The target is a group-specific protein from the Bacillus cereus group.

Target sequence: MELYSFLEGEILFDKSGDLKKLKGIAISEFENYRVSSDKVKGISHWLQSSFIKIQSALKANDELKASYIVQTSTWTLLEGIWAINNKPVPPAGSVLKYIKTLSIVPVNFEDYINRLFLGDTKDRIKVAIELIEWVLHK

Starting nanobody, numbered sequentially along the chain: QVQLQESGGGLVQAGGSLRLSCAVSGIKDGSSTMYWYRQAPGKQRELVAIIFDSGSINYADSAKGRFTISRDNTKNTVYLQMDNLKPEDTAVYYCNARDLAENYWGQGTQVTVSS

The predicted pose of the binder on its target:
Amino acid sequence: MELYSFLEGEILFDKSGDLKKLKGIAISEFENYRVSSDKVKGISHWLQSSFIKIQSALKANDELKASYIVQTSTWTLLEGIWAINNKPVPPAGSVLKYIKTLSIVPVNFEDYINRLFLGDTKDRIKVAIELIEWVLHK
Amino acid sequence: QVQLQESGGGLVQAGGSLRLSCAVSGIKDGSSTMYWYRQAPGKQRELVAIIFDSGSINYADSAKGRFTISRDNTKNTVYLQMDNLKPEDTAVYYCNARDLAENYWGQGTQVTVSS
């Protein structure tokens, strides 16, 4: 979704007015955005499955599998956080840029994000589990 | 070995308050995410509140605005302050601790709210 690019772009030249029209459409879509019930159900189902699989891997003392599932679930987890805020998900390359602008987030959210991506293996798994549960019960 | 012991339950009139405590012993790697659940007769156990390791808190809709979960790490105790109690809050209340694969339950404390 390129909505964020149009919202933040400065129009330097727009001879036909087409860029101004596109930016106006993007602003309207952003202001009117509502996450669909189907999207919420899909995110919830995915994260519930991930939670169960991470717990099963940890019970089997399979830290590599738990870490793998954490990594493959991270995008859906971020989608869940945006869904809680009722905002469209930014492009993957800019998601961290906009994460600080979210208003409905867990306490110490920046610390959670740092630990999720930069922490050691056990810390990353622990934080992922906590974030998943936070999303699932919000 | 991790042990959880709830206390503070009892009989209270509607509109009253109770404070539940969950004393936690045996946790070695710092704090864990702590939960309060409740189970009314004939109903499924339901989540009431979560306090995460970070201090973040989630409440079930039925608890919002009336219940407050908190933690005192110097006493290794988690609390549930329940205000403006209603007869539908009558249940056995359980604390639960989870840390990675470890999942521990207390034995429960009865809360009865009379009309």

Every structure and outcome here comes from computer prediction, and none has been confirmed by experiment.

## Step 1: Asp53→Ser + Tyr59→Leu

In the binder's CDR2 loop, Asp53 lay against the target's Lys126 and formed a salt bridge with it, but also sat near the negatively charged Glu130. Binder Tyr59 made no lasting contact. For the Asp53→Ser + Tyr59→Leu variant, binding to the target probably improved, and it became the running best.

Ser53 hydrogen-bonded to Glu130, while Leu59 stayed out of contact. Trading repulsion for a hydrogen bond may have outweighed the lost salt bridge, though the two mutations were not tested separately.

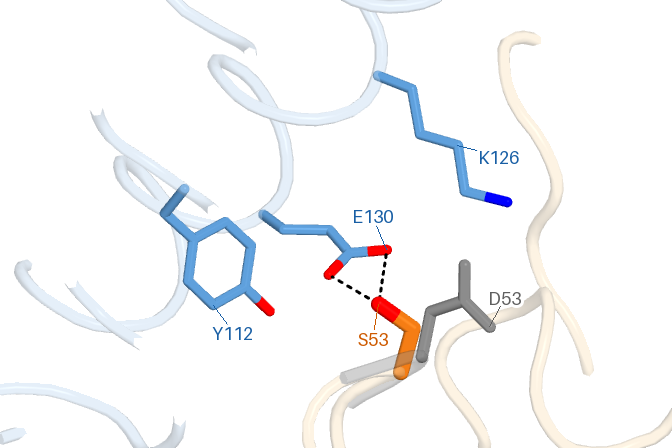
Asp53→Ser beside the target's Tyr112, Lys126 and Glu130, with the old side chain in gray, the new one in orange and target residues in blue. Here and below, any dashes link polar atoms that lie close in one sampled model; only those that persist from model to model count as bonds in the text.

## Step 2: Ser54→Gly + Ser56→Ala

Further along CDR2, Ser54 touched the target's Val107 and Tyr112 and hydrogen-bonded to the latter. Ser56 rested on target Pro106 and bonded to the backbone of Val107. According to the prediction, Ser54→Gly + Ser56→Ala made the binder far better at holding the target, and both were kept.

Gly54 used its backbone to hydrogen-bond with target Asn108 and Tyr112. Ala56 stayed against Pro106, and binder Ile50 gained contact with target Glu133. Together, the smaller residues may have let the loop settle closer.

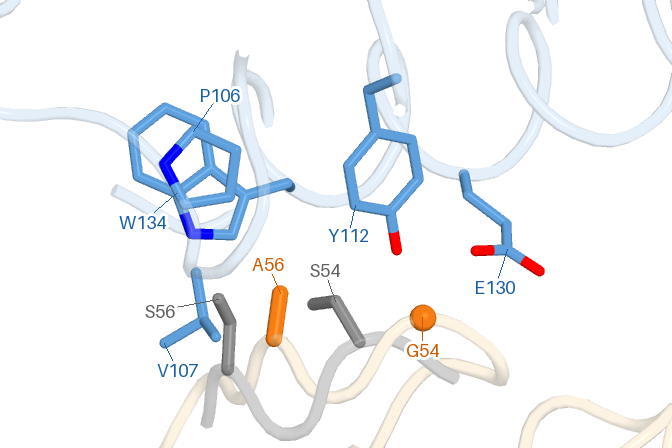
Ser54→Gly + Ser56→Ala with the target's Pro106, Val107, Tyr112, Glu130 and Trp134.

## Step 3: Phe52→Ile

The ring of binder Phe52, also in CDR2, lay across Glu130, Glu133 and Trp134 on a target helix. With Phe52→Ile, the predicted complex seemed much more loosely bound, so Phe52 stayed.

No reliable binding arrangement emerged. Isoleucine is hydrophobic too, but its branched shape may be a poor substitute for a flat ring on this surface.

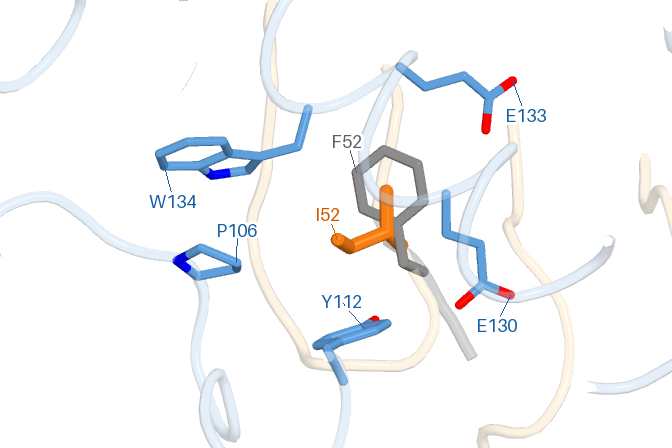
Phe52→Ile with the target's Pro106, Tyr112, Glu130, Glu133 and Trp134.

## Step 4: Gly54→Leu + Asp99→Lys

The binder's Gly54 made backbone hydrogen bonds to target Asn108 and Tyr112, while Asp99 in CDR3 formed a salt bridge with target Lys126. Built from the running best, the Gly54→Leu + Asp99→Lys variant was predicted to be much the weaker binder and was dropped.

It could not be placed on the target with confidence. Leucine might crowd the close approach of CDR2, and lysine would bring a positive charge toward Lys126. Either or both could be responsible.

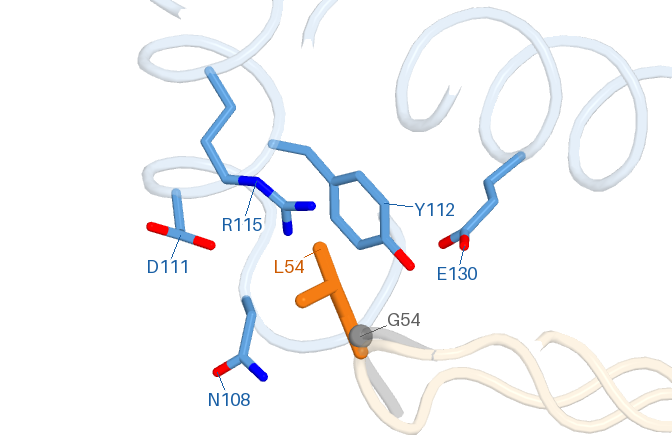
Gly54→Leu laid onto the earlier design's pose, with the target's Asn108, Asp111, Tyr112, Arg115 and Glu130.

## Step 5: Ile50→Thr + Gly54→Ser

Binder Ile50, at the start of CDR2, leaned on the target's Glu133 and His137, and Gly54 still bonded to Asn108 and Tyr112. Ile50→Thr + Gly54→Ser was likely a far poorer binder than the running best, and neither mutation was kept.

Its position on the target was uncertain. Threonine offers less nonpolar surface than isoleucine, and serine may have undone some of the close fit from step 2. Earlier designs had docked with Ser54, so serine alone is not an obvious explanation.

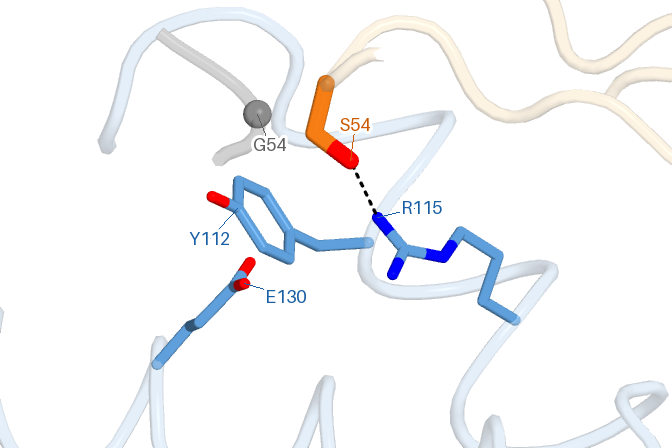
Gly54→Ser with the target's Tyr112, Arg115 and Glu130.

## Step 6: Ala101→Arg

In the binder's CDR3, the methyl group of Ala101 touched target Leu58. The binder bearing Ala101→Arg was predicted to underperform the running best by a wide margin and was set aside.

The prediction found no convincing complex. A long, positive side chain probably fits badly beside hydrophobic Leu58 and the target's positive Lys59.

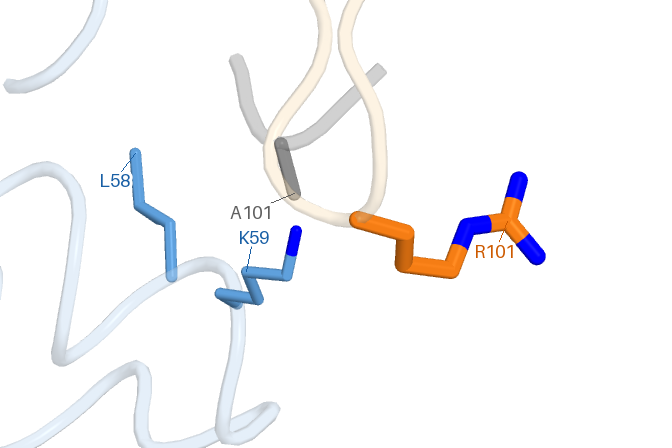
Ala101→Arg laid onto the earlier design's pose, with the target's Leu58 and Lys59.

## Step 7: Ser53→Arg + Asp99→Gln

Binder Ser53 hydrogen-bonded to target Glu130, and binder Asp99 paired with target Lys126. For the Ser53→Arg + Asp99→Gln variant, binding probably deteriorated sharply, leaving the running best unchanged.

No dependable binding mode was found. Arginine could in principle pair with Glu130, but it is bulky and would sit near Lys126 just as glutamine removed that lysine's negative partner. Their separate effects are unknown.

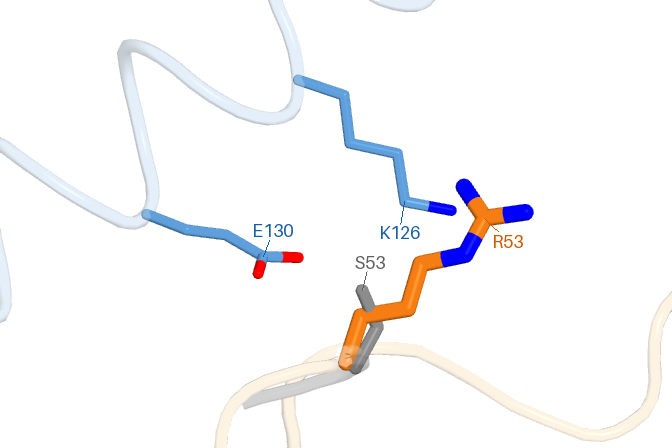
Ser53→Arg laid onto the earlier design's pose, with the target's Lys126 and Glu130.

## Step 8: Phe52→His

Binder Phe52 still covered the target's Glu130, Glu133 and Trp134. According to the prediction, Phe52→His made the binder better at holding the target, and this variant became the running best.

His52 remained against both glutamates but left Trp134. Binder Ala56 now touched that tryptophan, and the backbones of Gly55 and Ala56 gained hydrogen bonds to target Tyr112. Histidine keeps the flat ring that isoleucine lacked, and being smaller and more polar than phenylalanine, it may suit the acidic surface while letting the loop draw in.

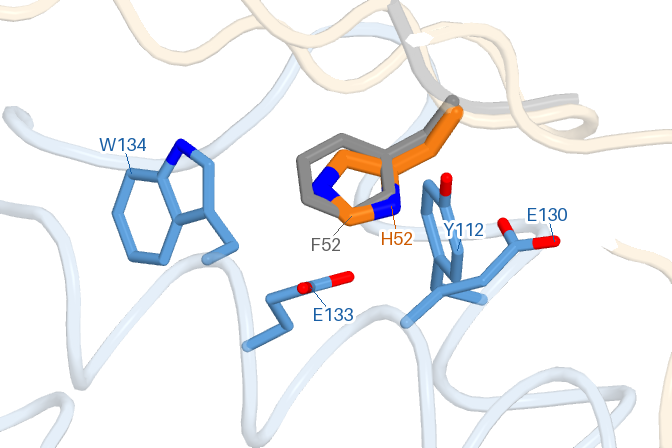
Phe52→His with the target's Tyr112, Glu130, Glu133 and Trp134.

## Step 9: His52→Phe + Ser53→Asp

Binder His52 rested on target Glu130 and Glu133, while Ser53 bonded to Glu130 through both backbone and side chain. With His52→Phe + Ser53→Asp, which restored the starting residues, the modelled complex seemed more loosely bound. His52 and Ser53 stayed.

Phe52 regained target Trp134, and Asp53 recovered its salt bridge to Lys126, along with its unfavorable closeness to Glu130. Elsewhere in the binder, Ser31 and Asp99 lost their links to Lys126, and Ala56 left Trp134. Step 8 suggests that phenylalanine explains some of the decline, and charge repulsion may have added to it.

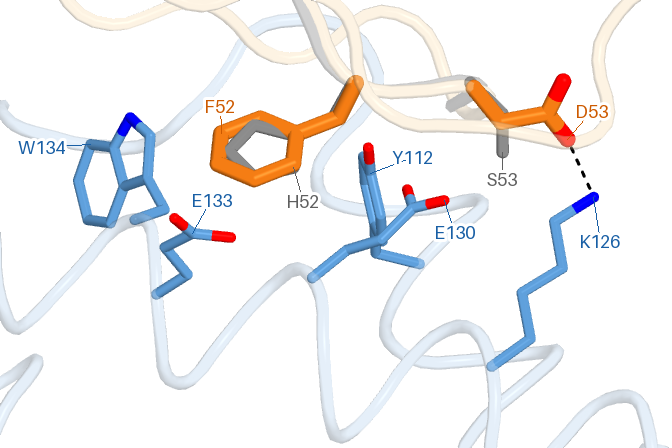
His52→Phe + Ser53→Asp with the target's Tyr112, Lys126, Glu130, Glu133 and Trp134.

## Step 10: Ser53→Ala + Leu100→Ile

Binder Ser53 held target Glu130, and Leu100 in CDR3 nestled against target Leu58, Lys122 and Lys126. The Ser53→Ala + Leu100→Ile variant was expected to bind far more weakly than the running best and was discarded.

The model could not settle on where it bound. Alanine lacks the hydroxyl that bonded to Glu130, and isoleucine branches closer to the backbone than leucine does. Either change could have spoiled the fit.

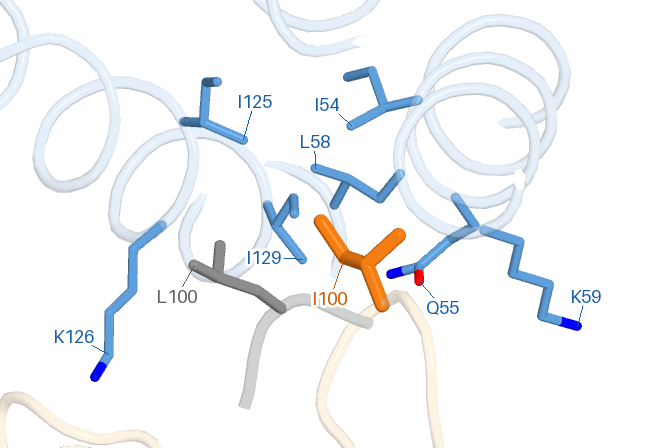
Leu100→Ile laid onto the earlier design's pose, with target residues including Leu58, Ile125, Lys126 and Ile129.

## Step 11: Leu100→Met

Binder Leu100 occupied the patch formed by target Leu58, Lys122 and Lys126. Leu100→Met was likely on par with the running best, which kept its leucine.

Met100 only grazed target Gln55 and Leu58. Binder Ala101 picked up contact with target Lys59, while binder Asp99 lost its salt bridge to Lys126. The contacts do not readily explain the tie, but they suggest that this salt bridge is not indispensable.

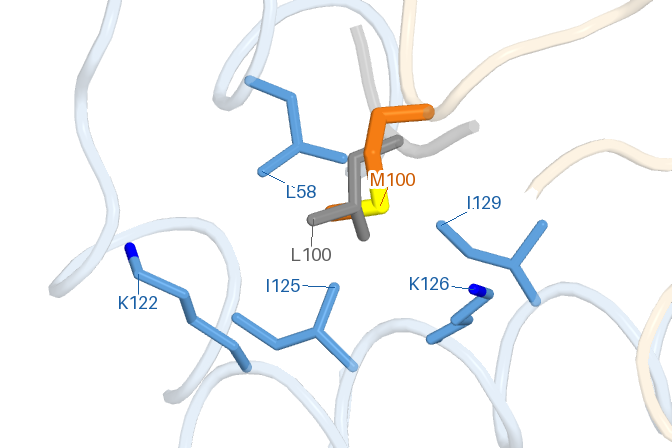
Leu100→Met with the target's Leu58, Lys122, Ile125, Lys126 and Ile129.

## Step 12: Ala56→Leu

Binder Ala56 sat among the target's Pro106, Tyr112 and Trp134, with its backbone bonded to Tyr112. The binder bearing Ala56→Leu underperformed the running best in the prediction and was not carried forward.

Leu56 touched the same residues and reached target Glu130 and Leu131 as well, but the backbone hydrogen bonds from binder positions 55 and 56 to Tyr112 disappeared. The larger side chain probably propped the loop away, costing more than the extra packing gained.

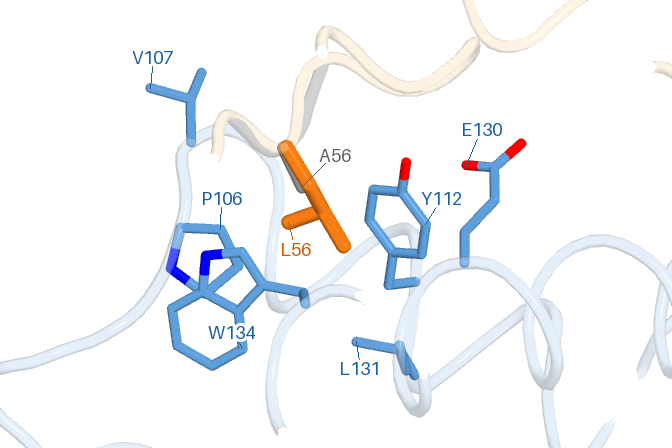
Ala56→Leu with the target's Pro106, Val107, Tyr112, Glu130, Leu131 and Trp134.

## Step 13: Tyr35→Arg

Binder Tyr35 in CDR1 both lay against target Glu133 and hydrogen-bonded to it. For the Tyr35→Arg variant, binding probably deteriorated greatly, so the tyrosine remained.

The prediction gave no trustworthy placement. Although arginine complements glutamate in charge, its flexible chain may not reproduce the packing and well-positioned hydroxyl of a rigid tyrosine.

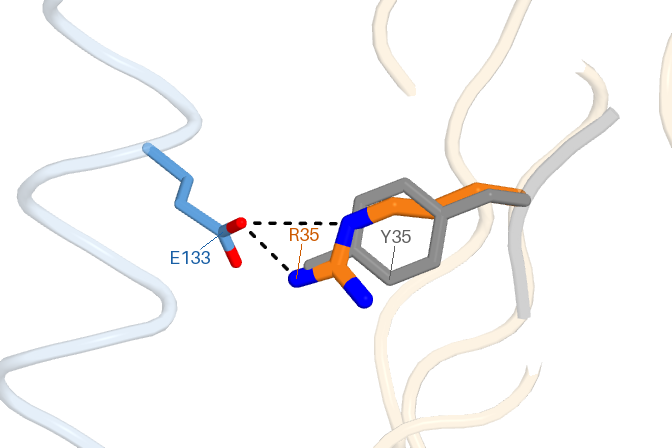
Tyr35→Arg with the target's Glu133.

## Step 14: Glu102→Asp

Glu102 in the binder's CDR3 had no persistent contact with the target. According to the prediction, Glu102→Asp made the binder no better or worse at holding the target, and it was not adopted.

Asp102 also stayed clear. Shortening a side chain outside the interface while keeping its charge presumably changed little.

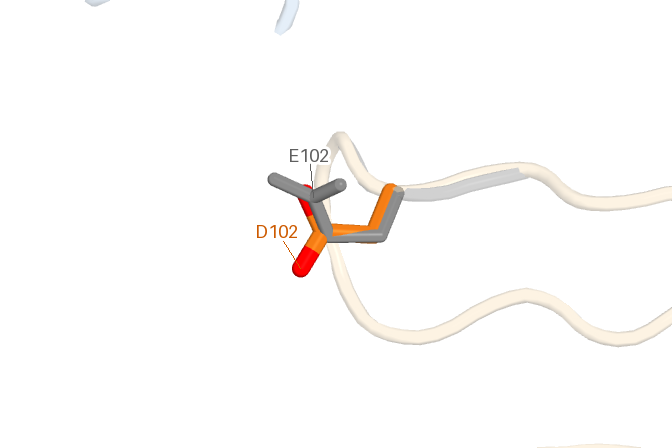
Glu102→Asp, with no target residue close enough to be drawn.

## Step 15: Ala101→Trp

Binder Ala101 still rested on target Leu58. With Ala101→Trp, the predicted complex seemed more loosely bound, and alanine was retained.

Trp101 lay against target Lys59 instead, while binder Asp99 and Leu100 both lost their hold on Lys126. The large ring probably displaced CDR3. Together with the arginine result, this suggests limited room at position 101.

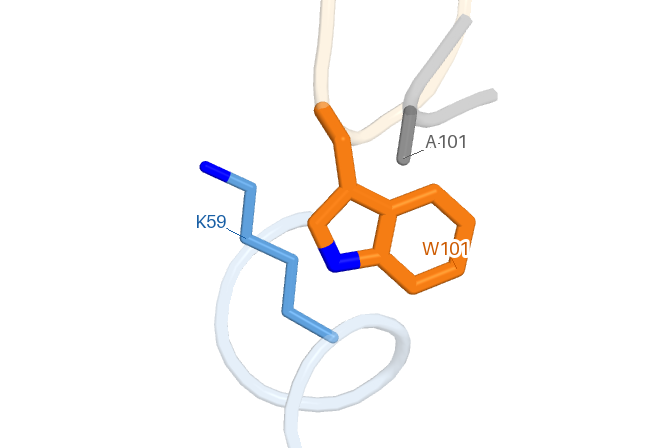
Ala101→Trp beside the target's Lys59, with the old binder laid onto the new pose.

## The final design

The best design overall came from step 8 and carried Phe52→His + Asp53→Ser + Ser54→Gly + Ser56→Ala + Tyr59→Leu. It had a confidently modelled interface and was predicted to bind far better than the starting nanobody.

Final sequence: QVQLQESGGGLVQAGGSLRLSCAVSGIKDGSSTMYWYRQAPGKQRELVAIIHSGGAINLADSAKGRFTISRDNTKNTVYLQMDNLKPEDTAVYYCNARDLAENYWGQGTQVTVSS

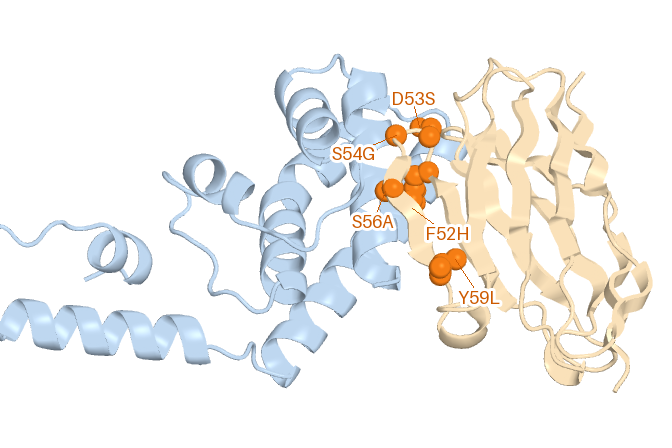
The whole final complex, with the target in pale blue, the binder in pale orange and side chains that differ from the start as orange spheres.

## What this target wants

The predictions favor a compact CDR2 lying close to the target. On the binder, that means a flat, polar ring at 52 against target Glu130 and Glu133, and a small hydrogen-bonding residue at 53 for Glu130. Glycines at 54 and 55 and alanine at 56 appear to let the backbone reach target Asn108 and Tyr112.

Around that loop, the favored binder keeps Tyr35 on target Glu133 and hydrophobic Ile50 against Glu133 and His137. Binder Leu47 and Asn58 also touch His137, though neither was varied. In CDR3, the predictions favor leucine or methionine at 100 and a small residue at 101 near target Leu58. Binder Asp99 complements target Lys126, but was only ever replaced alongside other mutations.

The predictions argue against bulk at binder positions 56 and 101, isoleucine at 52 and arginine at 35. On the weaker evidence of paired mutations, they also discourage a charged residue at 53, a large one at 54 and a positive one at 99. Above all, they favor preserving the close backbone fit of CDR2 over adding side-chain contact.